Tuning an antibody Fv against a bacterial phosphoesterase

The starting design is an antibody Fv that sits on a bacterial phosphoesterase with both chains in contact. All structures and outcomes here come from computation, not measurement.

Target: MRVAVFSDTHDRFPLGLAERFSVGSADEIWHLGDVCEPSGLVEFEQLGVPLRVVQGNCDWDVRWPLSLTLERAGLRFYLTHIPPSPSEVRRDVHAVLHGHTHQPRDEMIGGLRWLNPGSASQPRGGSRAGFAWLEVEGGRLTRWERVLI

Starting design: VH: DVQLQESGPSLVKPSQTLSLTCSVTGDTEESGNWSWIRKFPGNRLEYMGYVNDFGKSFYNPSLKSRISITRDTSKNQYYLDLNSVTTEDTATYYCANLSEDYWGQGTLVTVSA VL: DIVLTQSPATLSVTPGNSVSLSCRASQSVKSGVHWYQQKSHESPRLLIKYASVRVSGIPSRFRGRGRGTRFRLSINSVETEDFGMYFCQQSYKKSLTFGGGTKLEIK

Computed backbone of the complex, before any changes:
Amino acid sequence: MRVAVFSDTHDRFPLGLAERFSVGSADEIWHLGDVCEPSGLVEFEQLGVPLRVVQGNCDWDVRWPLSLTLERAGLRFYLTHIPPSPSEVRRDVHAVLHGHTHQPRDEMIGGLRWLNPGSASQPRGGSRAGFAWLEVEGGRLTRWERVLI
Amino acid sequence: DVQLQESGPSLVKPSQTLSLTCSVTGDTEESGNWSWIRKFPGNRLEYMGYVNDFGKSFYNPSLKSRISITRDTSKNQYYLDLNSVTTEDTATYYCANLSEDYWGQGTLVTVSA
Amino acid sequence: DIVLTQSPATLSVTPGNSVSLSCRASQSVKSGVHWYQQKSHESPRLLIKYASVRVSGIPSRFRGRGRGTRFRLSINSVETEDFGMYFCQQSYKKSLTFGGGTKLEIK
């Protein structure tokens, strides 16, 4: 299965990004917070695949959860906006996905993978705007590939 | 697919505690806020509150002194306790996850002497 | 609490005609209004989220619009299956509230 992962759009959704997710055959879309105005998600909602959103700092829609724990292809993913400390993460989690910093991240800490797609619109730390493809199959995370916008 | 089902008594006496269980089954993702909503005679809906996956709750201020919403993650269930009920608490009670639009079938609870 | 005022309370319509249902918030809720349908003996069903986004599987005759304090649900060419209760609901604050409902009934 293939997931499009993006974050920290801050009311500045890149033109044509939903079409790129569709052409790229996204099976799901994960937004890791700081949408701000929910109307920016309309074109992503209309793609007809699941859209999962966690609440970030500028988000006002209280229907979005602060975090999600998702199981896909035998892996457990913890989605949140502000990265937790490693001691706060359940030991049965295989990867933490987060936003907030606006900087890409892919590192292993204590056997746990920490992933951030960076900001889709307001990158920091010299990074460029982007999103990521996440692929999973048969109990394995087979792809984490950041894509520039 | 996720299924929610309410269970509990259909009749409760005034001044007692109304206790309901919501059982969550199906291809569930551990996520979000698990809510209770009730519909009064006359079709008025009232949001009662939620419990989240971390055990934190939010309660409608109008019910705050009487309501408790809790979860047992090992049983994939969550619960409503409403203390000191009156006949005005007669309603159909729903459990729901509003972000995913999952609703139970609803259970009618009558509060009567 | 944010009060949602729905009007009219009852709307009688002949199938094939179009209707518009109103929801007014006591303060701005930005785009945070959602529309539910509830038929007799059924649970509520989400039709429109965030004022204007149809949920997957909802017929195109349902259309929502609005922002701030004023919201509308339009149903073009009402079908017999559309009769029932319609509720708006805000998610701008944790104390979620529903409107009083509009009953859509056959004329």
């Amino acid at each position: 299965m293939r997931v499009a992962v993006f974050s920290d759009t801050h009311d500045r959704f890149p033109l044509g990004l939903a079409e790129r997710f569709s052409v790229g055959s996204a099976d799901e879309i994960w937004h890791l917070g700081d949408v701000c105005e929910p109307s920016g998600l309309v074109e992503f909602e209309q793609l007809g695949v699941p859209l999962r959103v966690v609440q970030g700092n500028c988000d006002w829609d209280v229907r979005w959860p602060l975090s999600l724990t998702l199981e896909r292809a035998g892996l457990r993913f913890y989605l949140t906006h502000i990265p937790p400390s490693p001691s706060e993460v359940r030991r049965d989690v295989h990867a933490v996905l987060h936003g907030h910093t606006h900087q890409p991240r892919d590192e292993m800490i204590g056997g746990l993978r920490w992933l951030n797609p960076g900001s889709a619109s307001q990158p920091r730390g010299g990074s460029r705007a982007g999103f990521a493809w996440l692929e999973v199959e048969g109990g394995r995370l087979t792809r984490w590939e950041r894509v520039l916008i | 697919d996720v299924q929610l089902q309410e269970s509990g008594p259909s009749l409760v006496k005034p001044s007692q505690t109304l206790s309901l269980t919501c059982s969550v089954t199906g291809d569930t993702e551990e996520s979000g806020n698990w809510s209770w909503i009730r519909k009064f005679p006359g079709n008025r809906l009232e949001y009662m509150g939620y419990v989240n996956d971390f055990g934190k709750s939010f309660y409608n201020p109008s019910l705050k002194s009487r309501i408790s919403i809790t979860r047992d993650t090992s049983k994939n269930q969550y619960y409503l306790d409403l203390n000191s009920v009156t006949t005005e608490d007669t309603a159909t009670y729903y459990c729901a996850n509003l972000s995913e639009d999952y609703w139970g079938q609803g259970t009618l609870v009558t509060v009567s002497a | 609490d944010i009060v949602l005022t729905q009007s009219p309370a009852t709307l009688s319509v002949t199938p094939g005609n179009s209707v518009s249902l109103s929801c007014r918030a006591s303060q701005s809720v930005k785009s945070g209004v959602h529309w539910y349908q509830q038929k007799s003996h059924e649970s509520p069903r989400l039709l429109i989220k965030y004022a204007s986004v149809r949920v997957s599987g909802i017929p195109s005759r349902f259309r929502g619009r609005g922002r701030g304090t004023r919201f509308r649900l339009s149903i073009n060419s009402v079908e017999t299956e559309d009769f029932g209760m319609y509720f708006c609901q805000q998610s701008y604050k944790k104390s979620l509230t529903f409107g009083g409902g509009t009953k859509l009934e056959i004329k």

Residues are numbered sequentially along each chain, not by an antibody scheme. Binder residues are marked heavy or light, and all others belong to the target.

The light chain covers the target loop from Trp60 to Trp64 and reaches the acidic Glu37 and Glu45. The heavy chain touches the same loop and extends over the strands carrying Arg52, Leu68, Leu70, Arg72 and Tyr78. Each variant is built on the best design so far, the parent, and compared with it.

1. Problem: What do light G32R in CDR-L1 and light K94L in CDR-L3 do together? Solution: They are predicted to impair binding severely. In the parent, light Gly32 grazes Trp60 and light Lys94 rests on Val62, but the variant has no reliable pose. Arginine may not fit where glycine sat, though either change could be responsible.

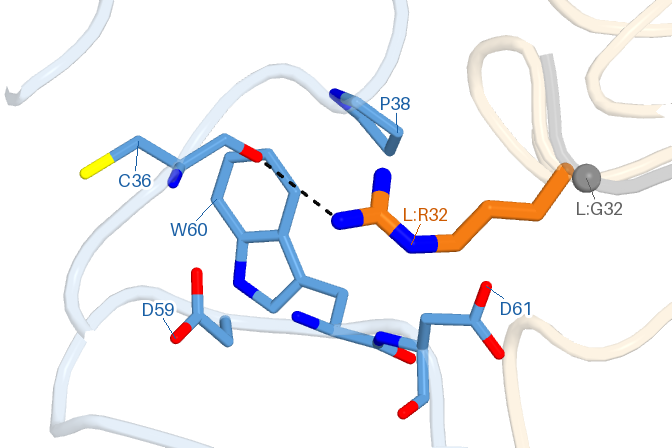
Light G32R near Pro38, Trp60 and Asp61, with the old side chain gray, the new one orange and target residues blue. Each close-up shows one of several predicted models, with close polar atoms joined by dashes; the description keeps to bonds found in a majority of the models.

2. Problem: How do two arginines, light S31R in CDR-L1 and light S91R in CDR-L3, fare? Solution: The variant is far inferior by the score. Light Ser31 hydrogen-bonds to Glu37, while light Ser91 bonds to Asp61 and the Val62 backbone and lies against Arg63. With the arginines, no dependable complex emerges, perhaps because their bulk outweighs any attraction to the acids.

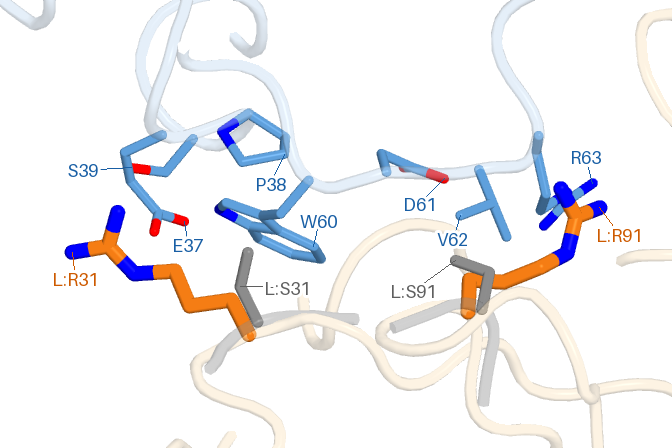
Light S91R and S31R, laid onto the parent's pose, near Glu37, Asp61, Val62 and Arg63.

3. Problem: What follows from light K30T in CDR-L1 with light L96K in CDR-L3? Solution: Affinity is expected to fall sharply. Light Lys30 lies against Trp60 and light Leu96 just brushes Val62, whereas the variant cannot be placed with confidence. Shortening the first side chain or putting a charge beside valine could each be costly.

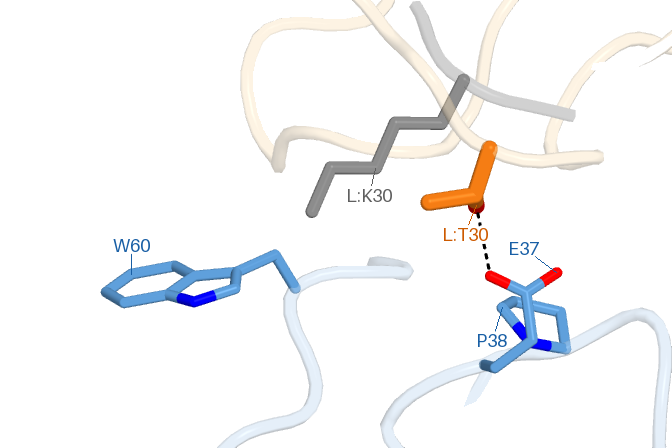
Light K30T near Glu37, Pro38 and Trp60.

4. Problem: What is the effect of light Y50D in CDR-L2? Solution: This change alone is predicted to impair binding greatly. Light Tyr50 packs against Pro38, Asp61 and Trp64 and hydrogen-bonds to the latter two. Aspartate removes the ring and brings a negative charge toward Asp61, which may explain why no convincing pose remains.

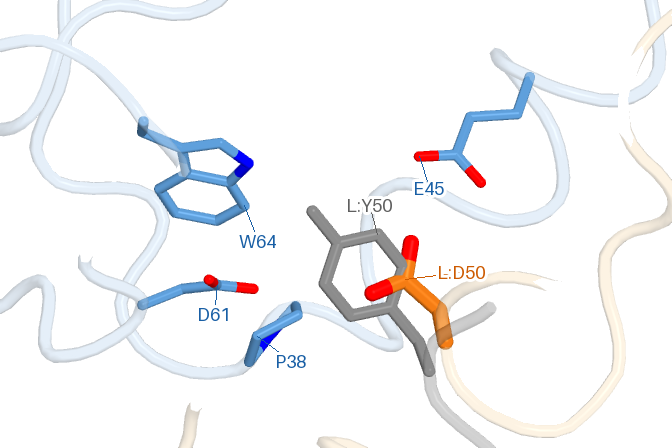
Light Y50D among Pro38, Glu45, Asp61 and Trp64.

5. Problem: How does tryptophan do in CDR-L1, as light K30W? Solution: It is much inferior by the score. The parent's contact between light Lys30 and Trp60 gives way to an uncertain pose. A slim, positively charged side chain may suit this tryptophan, with Glu37 nearby, better than a second large ring does.

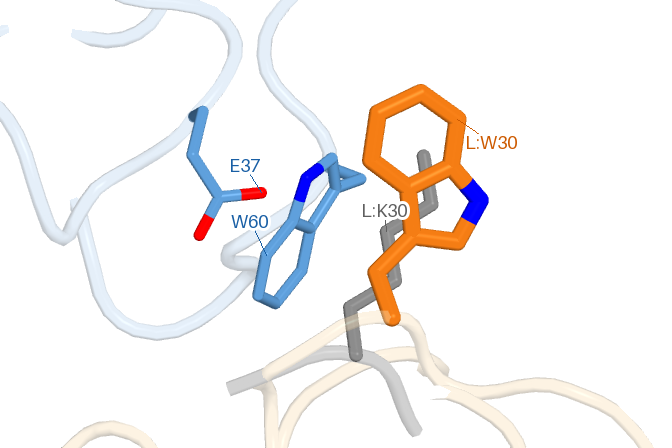
Light K30W beside Glu37 and Trp60.

6. Problem: And tyrosine at the same place, light K30Y? Solution: It is expected to reduce affinity markedly. Again the contact of light Lys30 with Trp60 is replaced by no trustworthy arrangement. Threonine, tryptophan and tyrosine all lack lysine's charge and flexible reach, so either may matter, although threonine comes with a second change.

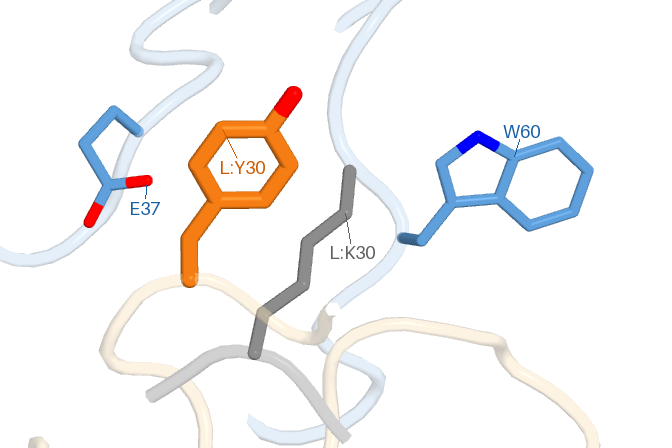
Light K30Y beside Glu37 and Trp60.

7. Problem: What does heavy N33L in CDR-H1 do? Solution: It is predicted to impair binding. Heavy Asn33 hydrogen-bonds to the backbone of Val62, whereas leucine only leans on Val62 and Arg63. The new packing apparently does not repay the lost polar contact.

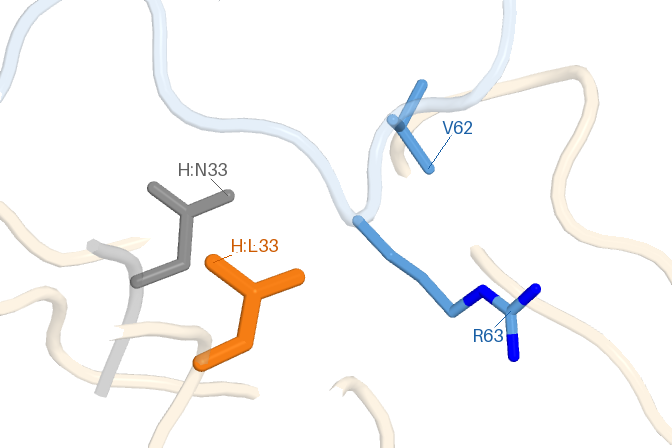
Heavy N33L next to Val62 and Arg63.

8. Problem: How does light S91Y in CDR-L3 compare with the parent? Solution: It is far inferior by the score. Light Ser91 nestles against Asp61, Val62 and Arg63, and with tyrosine the docking becomes unreliable. This single change suggests there is little room here, consistent with the arginine in variant 2.

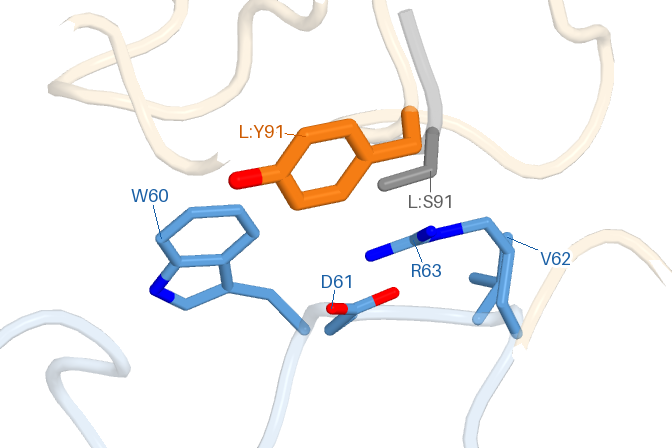
Light S91Y by Trp60, Asp61, Val62 and Arg63.

9. Problem: What comes of heavy E30D in CDR-H1 with heavy F54K in CDR-H2? Solution: The pair is predicted to improve binding greatly and becomes the new parent. Heavy Glu30 had a salt bridge to Arg90, while the shorter aspartate holds no stable contact. Heavy Lys54 hydrogen-bonds to Tyr78, where phenylalanine only packed, and heavy Asp53 settles against Ser67. These gains may outweigh the lost bridge, but neither change can be credited alone.

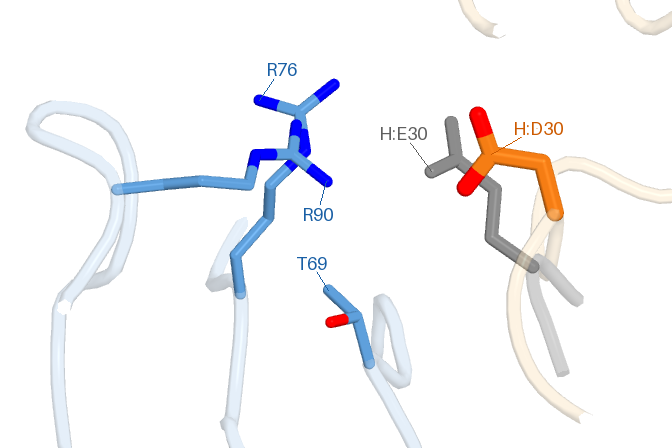
Heavy E30D with Thr69, Arg76 and Arg90.

10. Problem: What happens with heavy E100Y in CDR-H3 and light S91G in CDR-L3? Solution: Affinity is expected to drop. Heavy Tyr100 gives up glutamate's salt bridge and only skims Arg52 and Leu68, while light Gly91 loses serine's bonds to Asp61 and Val62. Heavy Ser99 and light Tyr36 gain hydrogen bonds to Arg63, but these seem not to cover the losses, which include heavy Leu98's packing on that arginine.

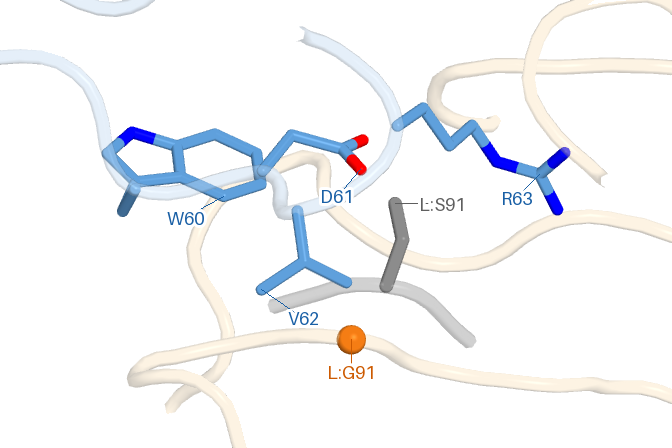
Light S91G by Trp60, Asp61, Val62 and Arg63.

11. Problem: What about two histidines, heavy D53H in CDR-H2 and light K49H in the framework? Solution: The variant is about level by the score, so the parent stays. Heavy His53 keeps aspartate's hydrogen bond and packing with Ser67, and light His49 replaces a salt bridge to Glu45 with a hydrogen bond. Both sites keep a polar partner, which may be enough.

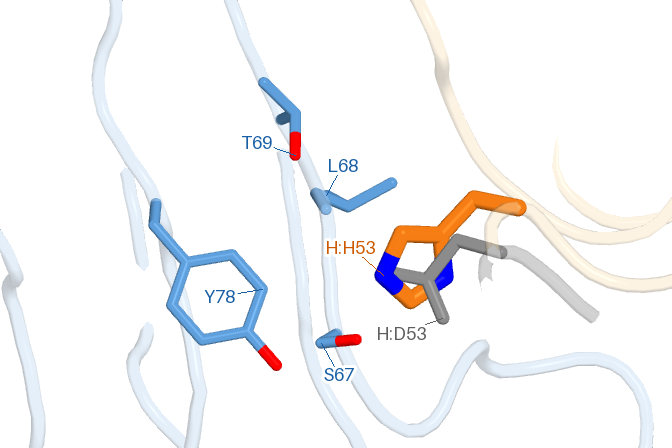
Heavy D53H near Ser67, Leu68, Thr69 and Tyr78.

12. Problem: What does an added methyl group, light S95T in CDR-L3, do? Solution: It is expected to enhance affinity and is carried forward. Neither serine nor threonine touches the target consistently here. The gains appear on the other chain, where heavy Asp30 now forms a salt bridge with Arg72 and packs against Leu70, and heavy Ser31 pairs backbones with Thr69. The effect seems indirect, and the contacts do not show how it arises.

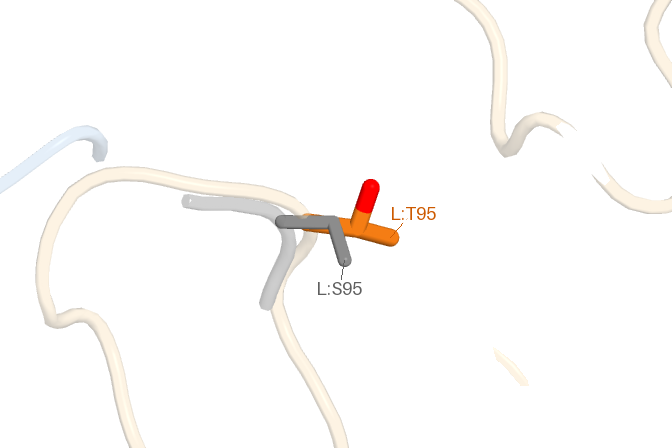
Light S95T, with no target residue close enough to be drawn.

13. Problem: How do two amides in place of acids, heavy E29Q in CDR-H1 and heavy E100Q in CDR-H3, fare? Solution: The variant is superior by the score and takes over as parent. Heavy Glu29 had come to rest against Glu71, and glutamine makes no lasting contact, possibly relieving a clash of like charges. Heavy Gln100 swaps the salt bridge to Arg52 for a hydrogen bond plus packing, while light His34 loses its hydrogen bond to Arg63. Either change could supply the gain.

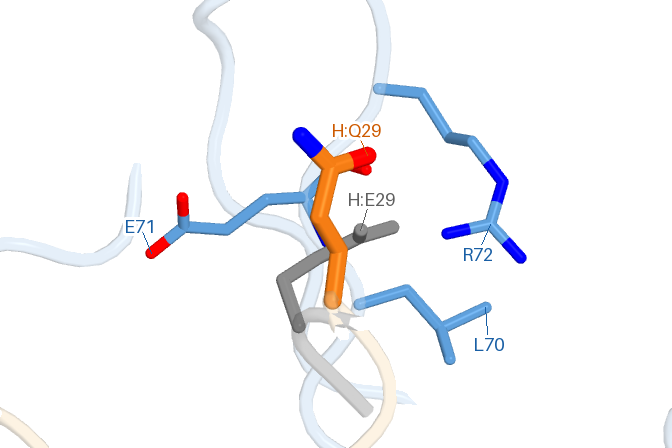
Heavy E29Q near Leu70, Glu71 and Arg72.

14. Problem: What results from heavy D30Q in CDR-H1 with heavy D53L in CDR-H2? Solution: They are predicted to impair binding substantially. Heavy Asp30 bridges Arg52 and Arg72 and packs against Leu70, but glutamine makes only a backbone bond to Thr69. Heavy Leu53 trades hydrogen bonds with Ser67 and Thr69 for packing on Leu68 and Thr69, and heavy Ser31 loses its backbone pairing with Thr69. The likely cost is the dismantling of this polar network.

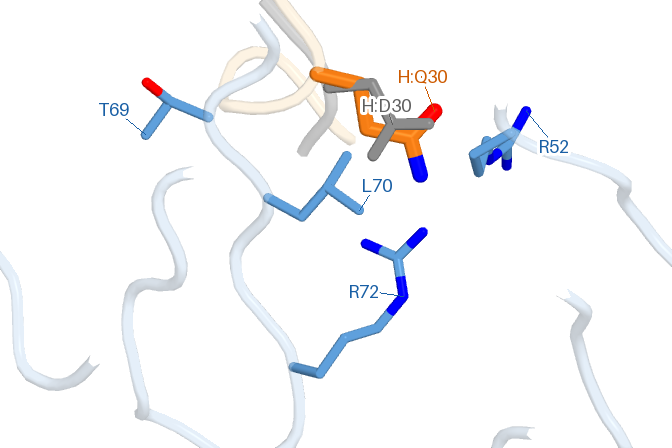
Heavy D30Q with Arg52, Thr69, Leu70 and Arg72.

15. Problem: What do light G32A in CDR-L1 and light Y50N in CDR-L2 do? Solution: Together they are expected to reduce affinity. Light Ala32 packs against Trp60, which glycine hardly reached. Light Asn50 still touches Pro38 and bonds to Asp61, but lacks tyrosine's packing on Trp60 and Asp61 and its bonds to Arg63 and Trp64. Light Leu96 also leaves Val62 and Arg63. As in variant 4, losing the ring is a plausible cause.

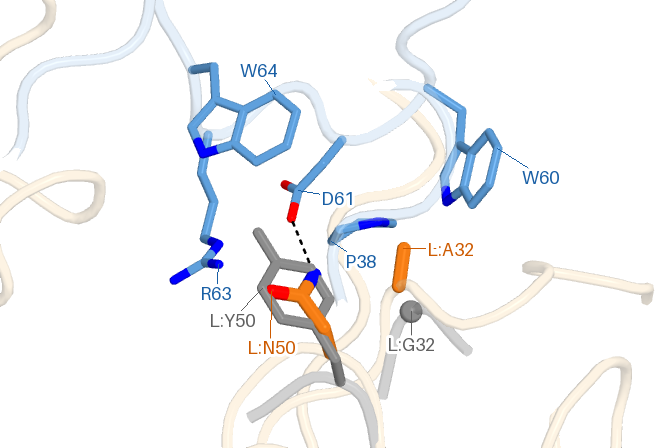
Light Y50N and G32A among Pro38, Trp60, Asp61, Arg63 and Trp64.

The best design overall is variant 13, which carries heavy E29Q, E30D, F54K and E100Q and light S95T. It has a confidently modelled interface and is predicted to bind far better than the start.

Final design: VH: DVQLQESGPSLVKPSQTLSLTCSVTGDTQDSGNWSWIRKFPGNRLEYMGYVNDKGKSFYNPSLKSRISITRDTSKNQYYLDLNSVTTEDTATYYCANLSQDYWGQGTLVTVSA VL: DIVLTQSPATLSVTPGNSVSLSCRASQSVKSGVHWYQQKSHESPRLLIKYASVRVSGIPSRFRGRGRGTRFRLSINSVETEDFGMYFCQQSYKKTLTFGGGTKLEIK

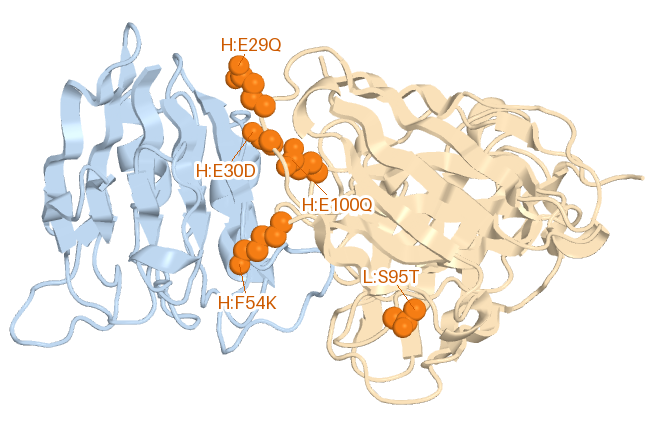
The whole final complex, with the target pale blue, the binder pale orange and side chains that differ from the start as orange spheres.

So what does this target want? Around the Trp60 to Trp64 loop, the predictions favor keeping tyrosine at light 50, a small hydroxyl side chain at light 91, lysine at light 30 and asparagine over leucine at heavy 33. Just off the interface, they prefer threonine to serine at light 95.

Along the strands, they favor polar partners: aspartate at heavy 30 for Arg52 and Arg72, a hydrogen-bonding residue at heavy 53 for Ser67, lysine at heavy 54 for Tyr78, and glutamine at heavy 29 and 100. This evidence comes from paired changes, so it supports the combination more firmly than any one member.

The predictions argue against rings at light 30, bulk at light 91, acid at light 50, and exchanging hydrogen bonds for nonpolar packing alone.